# Mutating a minibinder against an Mrr-like N-terminal domain

The target was the restriction system protein Mrr-like N-terminal domain-containing protein from Candidatus Muproteobacteria.

Target sequence: MNERRFVKQYAKSLSGGPKKFVAILAYLAKGDTSKEVSLNEIEQLWNRTSSKALLGMKFNRFFPTTAKEHGWVNSRKRGLYSLDRSWKDIFSND

Starting minibinder: GEEDEDDLSEDEKLDRLVASMKEFVIEESGGNPDAKATKKLIVKVALMFDMPLRRFRDVLERLREIGFAKVSSKSEQRRLAREYEREVRKRRQ

Here is the predicted structure of the unmutated complex.
């Protein structure tokens, strides 16, 4: 699945930048919680898909911070992120 | 980022967040740098940031202090914080 199709299908409808950040990380990590992805790569994909028809907002560095606070992602090294096993909670109504 | 956020004081972190919100508000208002933020727009942008209520209160206070927010009294400020809390709860459902 290409990145534009993924963003339209899974990330566009998510409420807020932190959940959209997690979705983009999940796409790049292919759902693998052991894979680390660079913040630069996440931000580059975000910037390519930030139009109103897609993500609908520009990237902000507070989005990964907030995603970490929720426990959806982990960062053991500066600038590297991985999915927490709870990451699919971004799609939950709970 | 050039700076390590772990070395920033809480006040400096708040200033950076306020600046980020101003940028988003200006963009949402069609790029008018002179526009003051309406209550609706402040709530909309805070929701984009998934901002917890305590942080929303701090940001709103600062936006009011710098003259960027169309909020004229502390009672309006408290009402807006209650509105924000309701909006956050709606998104969890």
């Amino acid at each position: 699945m290409n990145e534009r199709r993924f963003v339209k299908q899974y990330a566009k409808s998510l409420s807020g930048g932190p959940k959209k950040f997690v979705a983009i990380l999940a796409y790049l990590a292919k759902g693998d919680t052991s894979k680390e992805v660079s913040l630069n790569e996440i931000e580059q994909l975000w910037n390519r898909t930030s139009s109103k028809a897609l993500l609908g907002m520009k990237f902000n560095r507070f989005f990964p911070t907030t995603a970490k606070e929720h426990g959806w992602v982990n960062s053991r090294k500066r600038g590297l992120y991985s999915l927490d096993r709870s990451w699919k909670d971004i799609f939950s109504n709970d | 980022g050039e700076e390590d956020e772990d070395d920033l004081s809480e006040d400096e972190k708040l200033d950076r967040l306020v600046a980020s919100m101003k940028e988003f508000v200006i963009e949402e208002s069609g790029g008018n740098p002179d526009a003051k933020a309406t209550k609706k727009l402040i709530v909309k942008v805070a929701l984009m940031f998934d901002m917890p209520l305590r942080r929303f209160r701090d940001v709103l206070e600062r936006l009011r202090e710098i003259g960027f927010a169309k909020v004229s009294s502390k009672s309006e400020q408290r009402r807006l914080a209650r509105e924000y809390e309701r909006e956050v709860r709606k998104r969890r459902q």

Every structure here was predicted, and every judgment about binding was drawn from those models rather than from measurement.

## 1. Lys13Arg and Phe24His

With Lys13Arg and Phe24His in the binder's first helix, predicted binding was far weaker than for the starting design, which remained the reference. Lys13 had only grazed the target's Phe62, while Phe24 had rested against target Lys58, Asn60 and Phe63. The variant could not be placed reliably on the target, so its contacts were unknown. A polar imidazole may have suited the site beside Phe63 poorly, but the arginine could also have been responsible.

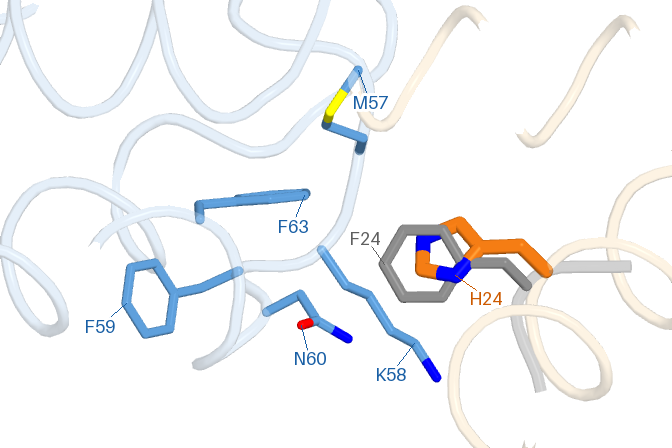
Phe24His near target Lys58, Asn60 and Phe63, with the old side chain in gray, the new one in orange and target residues in blue. Dashes in these pictures mark polar contacts in a single prediction; some don't hold up in repeat predictions, and the text doesn't count them.

## 2. Asp4Glu and Met48Gln

The pair Asp4Glu and Met48Gln was strongly disfavored by the calculation and was dropped. In the binder's N-terminal loop, position 4 lost its marginal contact with target Arg78. In helix 2, Gln48 kept both methionine's backbone hydrogen bond to target Gly17 and its packing against target Met57. The contacts thus explained little, although a polar amide might be a poorer partner for Met57 than another methionine.

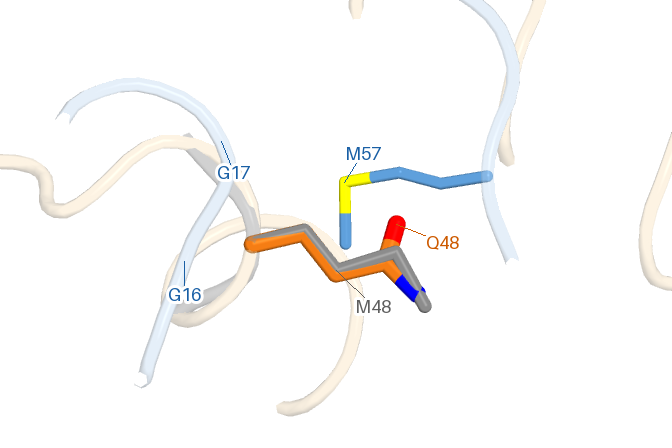
Met48Gln with target Gly16, Gly17 and Met57.

## 3. Phe24Trp and Phe49Leu

Predicted affinity fell sharply with Phe24Trp and Phe49Leu, and neither was kept. In the reference, the two phenylalanines approached the target's Asn60 and Phe63 from helices 1 and 2, and Phe49 also met target Phe62. The variant gave no trustworthy model of the complex. Tryptophan may have been too bulky, or leucine may have been unable to replace an aromatic ring against the target's phenylalanines.

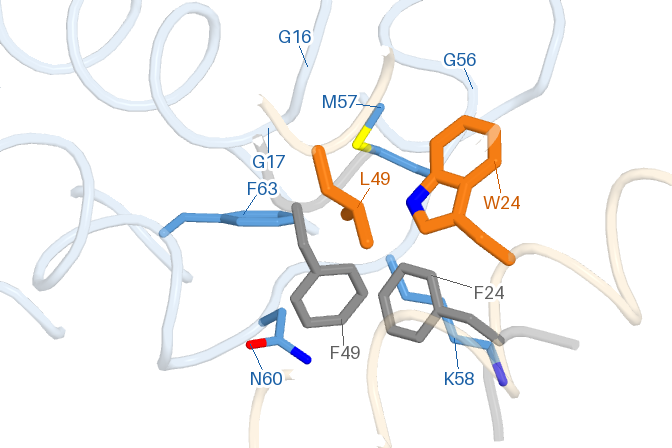
Phe24Trp and Phe49Leu with target Met57, Lys58, Asn60 and Phe63.

## 4. Arg16Tyr and Arg92Gln

The variant carrying Arg16Tyr and Arg92Gln was superior by the score and became the reference. In helix 1, Arg16 had lain against target Phe62, and tyrosine extended that contact to target Arg61. A neutral aromatic ring plausibly suited this spot because it could pack against both without bringing a positive charge near Arg61. In helix 4, Gln92 settled against target Asp94, which arginine had only brushed, and binder Arg55 also gained contact with Phe62. Neither mutation was tested alone, so the credit could not be divided.

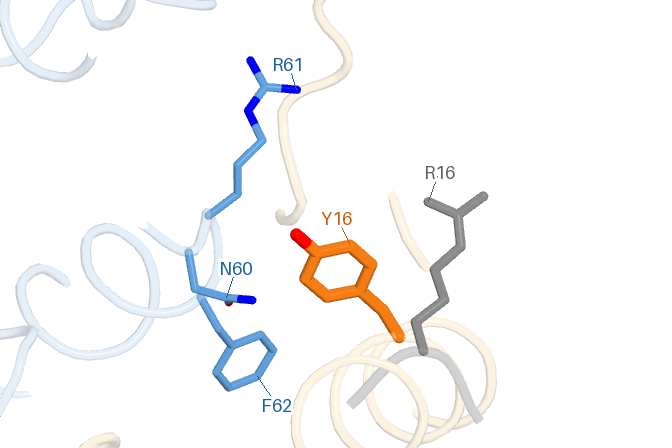
Arg16Tyr with target Asn60, Arg61 and Phe62.

## 5. Ser20Ala and Glu65Lys

Together, Ser20Ala and Glu65Lys were predicted to be highly deleterious, and the reference stood. Ser20, in helix 1, had formed a hydrogen bond with target Asn60, which alanine, lacking a hydroxyl, hardly reached. Binder position 65, in helix 3, had no lasting target contact with either side chain.

Contacts shifted along helix 1: binder Glu23 and Phe24 lost target Lys58, while binder Lys13 paired with target Glu69 and binder Glu10 came close to that same negative charge. This suggested that the serine helped position the helix, although an indirect effect of the charge reversal remained possible.

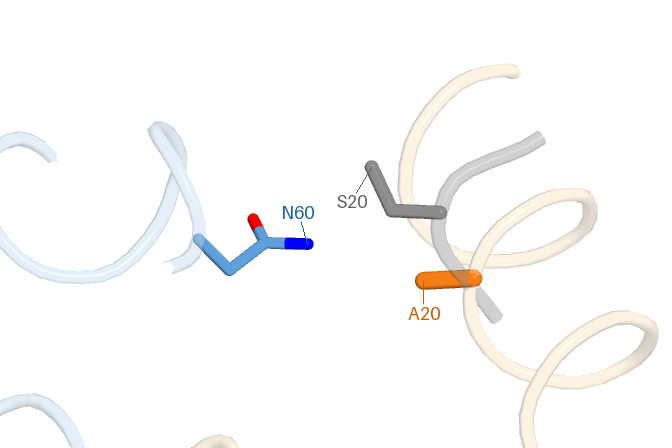
Ser20Ala with target Asn60.

## 6. Glu5Val

Predicted affinity rose with Glu5Val alone, and this variant became the reference. In the N-terminal loop, glutamate had touched and hydrogen-bonded to target Thr65. Valine still touched Thr65 but also lay against target Arg61 and Phe62, while neighboring binder Asp6 took up a hydrogen bond to Thr65. The likely benefit was that a compact hydrophobic side chain covered more of Phe62 while the threonine still had a polar partner.

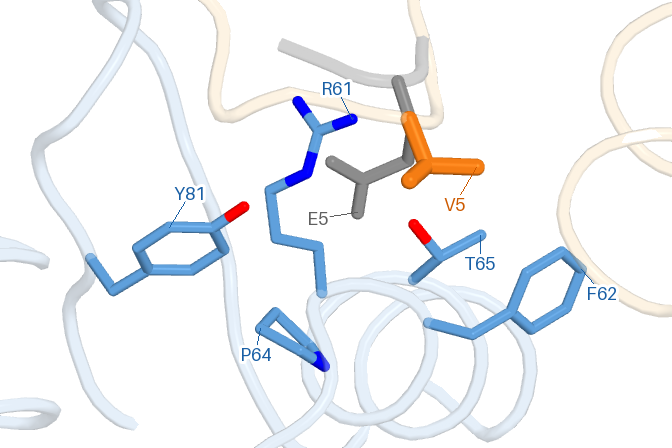
Glu5Val with target Arg61, Phe62 and Thr65.

## 7. Met51Leu and Ser75Ala

The calculation favored Met51Leu with Ser75Ala, and both were carried forward into a new reference. Met51, in the loop after helix 2, had made no persistent target contact, and leucine only skimmed target Phe62 and Thr66. Binder position 75, in helix 4, stayed clear of the interface.

Elsewhere, binder Asp4 gained packing against target Leu39 and Gly79, and binder Asp6 gained a backbone hydrogen bond to target Thr65. Binder Val5 lost Thr65, and binder Asp50 lost a hydrogen bond to target His70. The benefit may have been indirect, perhaps through alanine's preference for helices or a better seated loop, but the contacts did not settle it.

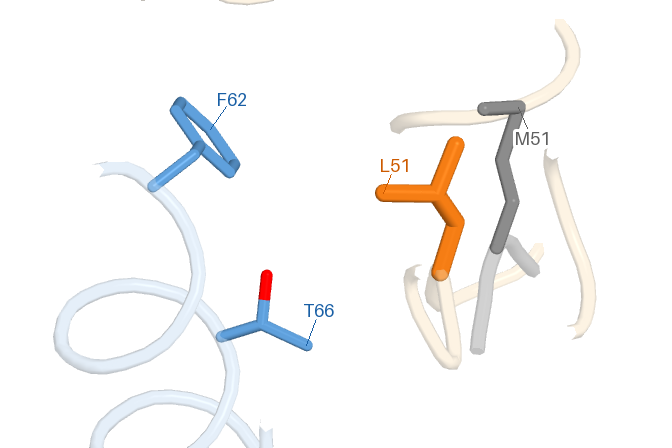
Met51Leu with target Phe62 and Thr66.

## 8. Asp50Leu

Asp50Leu was predicted to be neutral and was not adopted. From the loop after helix 2, aspartate had touched target Pro18 and His70, with a backbone hydrogen bond to the latter. Leucine kept that bond and the Pro18 contact, and spread onto target Ser15, Gly16, Lys19 and Trp72. Meanwhile, binder Glu3 and Asp4 lost contacts. Either these changes offset each other or the extra surface was worth little.

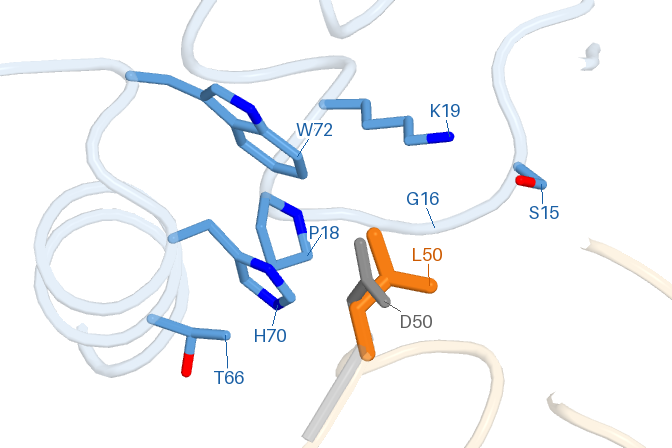
Asp50Leu with target Ser15, Pro18, Lys19, His70 and Trp72.

## 9. Glu2Asp and Phe49Arg

Combining Glu2Asp with Phe49Arg gave a variant far inferior by the score, which was discarded. Binder position 2 merely exchanged a faint contact with target Arg61 for one with target Arg78. Phe49 had nestled against target Asn60, Phe62 and Phe63, whereas arginine retained only Phe63. Putting a charge into this aromatic cluster was the more probable cause, consistent with the earlier setback when Phe49 was replaced.

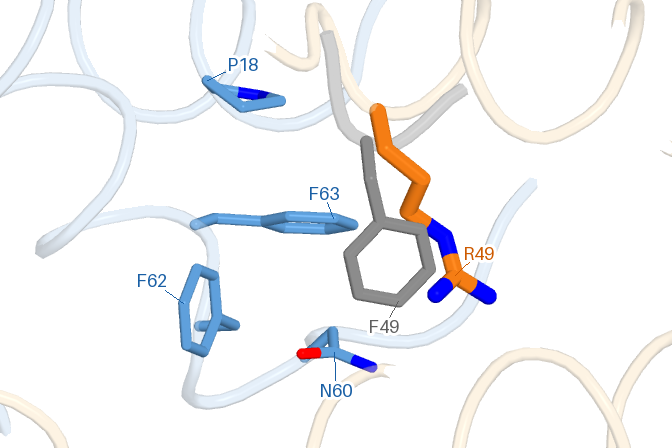
Phe49Arg with target Asn60, Phe62 and Phe63.

## 10. Leu17Val and Arg55His

Leu17Val and Arg55His made predicted binding much weaker, leaving the reference in place. In helix 1, valine still met target Phe62, as leucine had. In helix 3, Arg55 had both lain against Phe62 and formed a salt bridge with target Glu69, but histidine offered only a hydrogen bond to Glu69. Being shorter and mostly uncharged, it probably could not fill both roles. Valine, which is smaller than leucine and less comfortable in a helix, may have added to the loss.

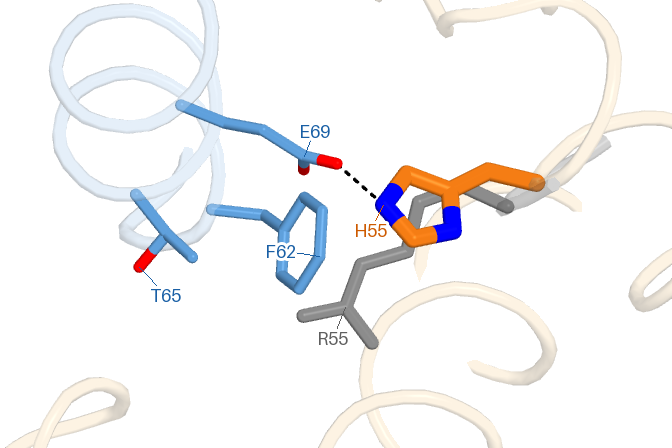
Arg55His with target Phe62, Thr65 and Glu69.

## 11. Glu3Trp and Arg55Lys

Predicted affinity fell with Glu3Trp and Arg55Lys, and the pair was set aside. In the N-terminal loop, Trp3 preserved the backbone hydrogen bond to target Arg61 and added packing against it. Lys55 maintained the salt bridge to target Glu69 but no longer reached target Phe62. This hinted that charge alone was insufficient and that arginine's flat guanidinium group mattered, although the tryptophan's effect was not separated out.

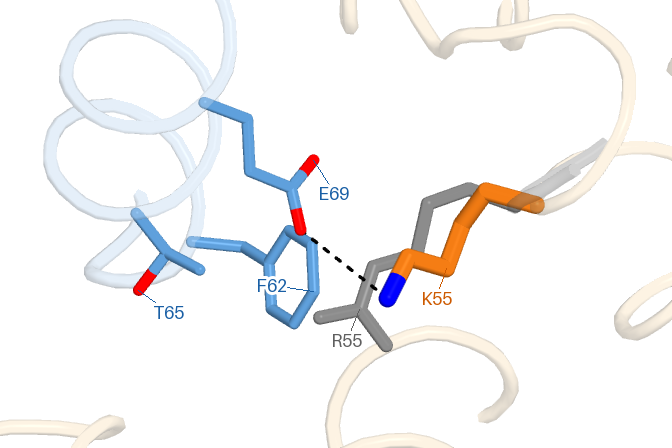
Arg55Lys with target Phe62, Thr65 and Glu69.

## 12. Val5Leu and Leu17Ile

Val5Leu together with Leu17Ile was disfavored by the calculation and went no further. Leu5 touched target Arg61 and Phe62 as valine had, and Ile17 still touched Phe62. Binder Asp4 lost contacts, but some of those had also vanished without penalty with Asp50Leu. The contacts therefore gave no clear explanation, though the fit around Phe62 may have been sensitive to side-chain length and branching.

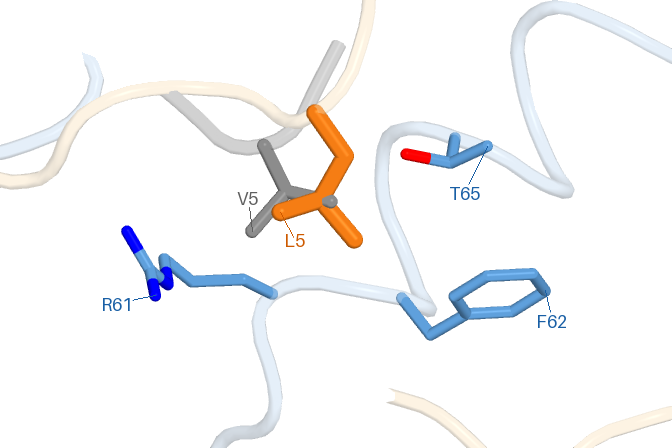
Val5Leu with target Arg61, Phe62 and Thr65.

## 13. Gly1Lys and Asp50Trp

With Gly1Lys and Asp50Trp, predicted binding was essentially unchanged, so the reference was retained. Lysine at the binder's N-terminus gave up glycine's slight contacts with target Asn40 and Arg61. Trp50 kept the contacts with target Pro18 and His70, including the backbone hydrogen bond, and added target Ser15, Lys19 and Trp72. Binder Asp4 again lost packing. As with leucine at position 50, covering more of the target brought no net gain.

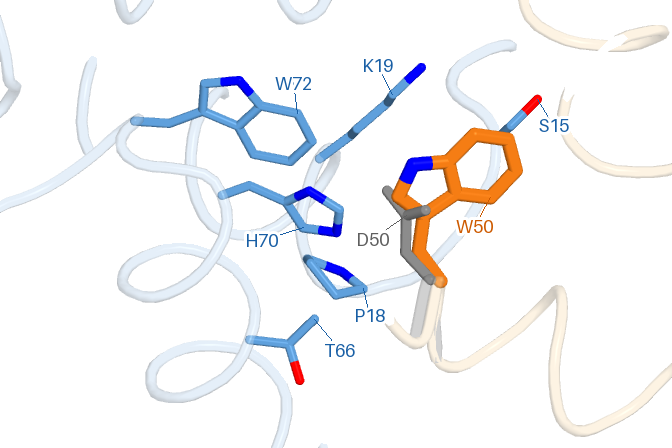
Asp50Trp with target Ser15, Pro18, Lys19, His70 and Trp72.

## 14. Asp7Gln and Arg54Phe

The score was about level after Asp7Gln and Arg54Phe, and neither was taken up. In the N-terminal loop, Gln7 stayed against target Arg78 but lacked aspartate's salt bridge to it. In helix 3, phenylalanine replaced Arg54's salt bridge to target Glu69 with a glancing contact. These ion pairs apparently contributed little, perhaps because water competes well for exposed charges and binder Arg55 could still pair with Glu69.

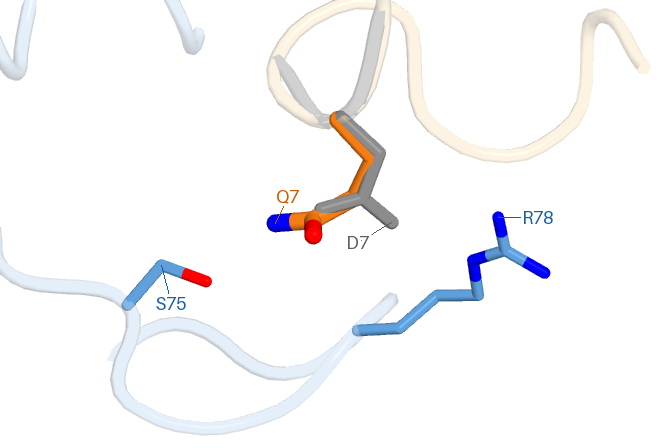
Asp7Gln with target Ser75 and Arg78.

## 15. Glu27Val

Glu27Val left predicted affinity about where it was, and the reference did not change. Glu27, in helix 1, had packed against target Lys58 and formed a salt bridge with it, whereas valine made no stable target contact. That interaction seemed dispensable, possibly because binder Glu23, a helical turn away, also paired with Lys58.

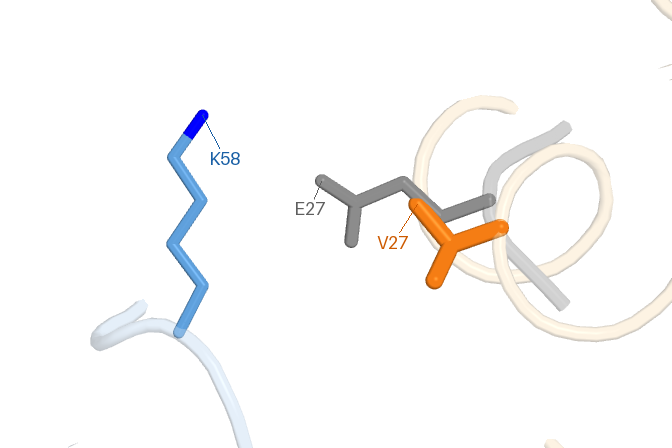
Glu27Val with target Lys58.

## 16. Leu17Met and Ser20Tyr

The calculation heavily disfavored Leu17Met with Ser20Tyr, and both were abandoned. Leu17 had rested on target Phe62 and Ser20 had hydrogen-bonded to target Asn60, but the variant had no dependable binding orientation. Tyrosine has a hydroxyl too, yet holds it much farther from the backbone, and its ring may have crowded the interface. A contribution from the more flexible methionine could not be excluded.

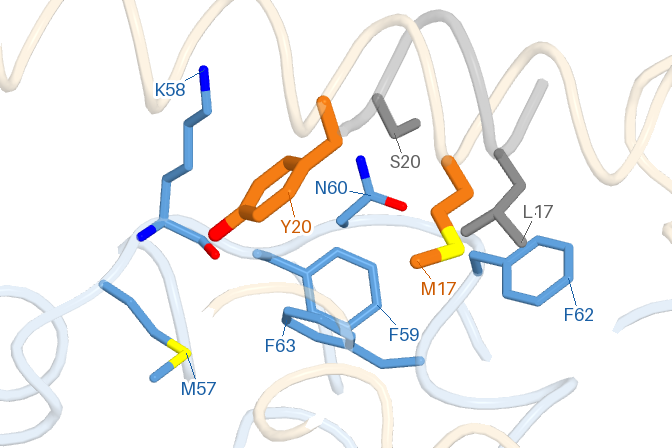
Ser20Tyr and Leu17Met, laid onto the reference pose, with target Lys58, Asn60, Phe62 and Phe63.

## 17. Phe24Leu

On its own, Phe24Leu was predicted to be neutral, and it was not kept. Leucine made none of phenylalanine's contacts with target Lys58, Asn60 and Phe63 consistently, and binder Glu23 lost its salt bridge to Lys58. The ring's packing was evidently not essential. The earlier losses with histidine and tryptophan here may therefore have reflected added polarity or bulk, or the accompanying mutations.

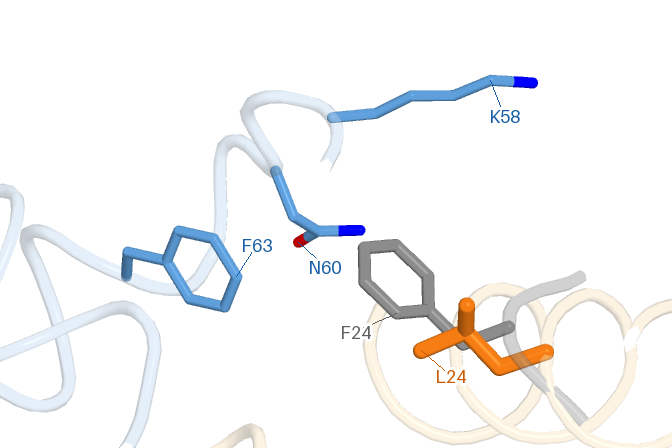
Phe24Leu with target Lys58, Asn60 and Phe63.

## The final design and what the target favors

The best design was variant 7, which carried Glu5Val, Arg16Tyr, Met51Leu, Ser75Ala and Arg92Gln. It was far superior to the starting design by the score, and its interface was predicted with confidence.

Final minibinder: GEEDVDDLSEDEKLDYLVASMKEFVIEESGGNPDAKATKKLIVKVALMFDLPLRRFRDVLERLREIGFAKVSSKAEQRRLAREYEREVRKRQQ

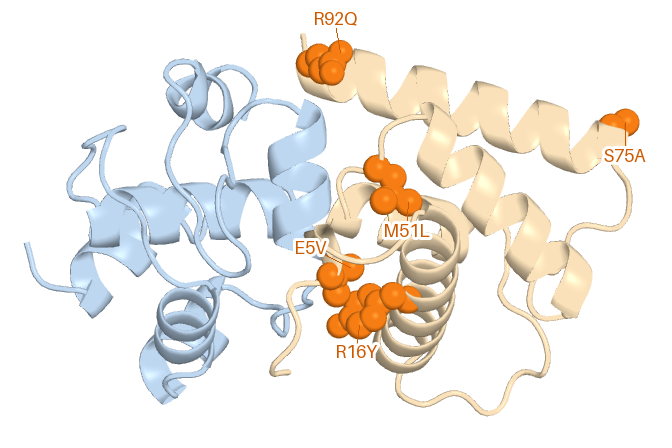
The final complex, with the target in pale blue, the binder in pale orange and side chains that differ from the start as orange spheres.

The predictions favored a binder that enclosed the target's Phe62 and met its neighbors Asn60, Arg61 and Phe63. On the binder, this meant a compact hydrophobic valine at position 5, an aromatic tyrosine at 16, leucine at 17 and phenylalanine at 49. They also favored a small hydrogen-bonding serine at 20, facing target Asn60, and arginine at 55, which reached both Phe62 and target Glu69. Methionine was preferred at 48, beside target Met57. Only Val5 was supported by a single mutation, and the other preferences were inferred from pairs.

The calculation was more permissive elsewhere. Binder position 24 accepted leucine, the salt bridges from positions 7, 27 and 54 were expendable in the variants tested, and a larger hydrophobic residue at 50 brought no net benefit. The changes to avoid, by these predictions, were charge or loss of the ring at 49, removal of the hydroxyl or added bulk at 20, a polar amide at 48, histidine or tryptophan at 24, and even conservative reshaping of the side chains around target Phe62.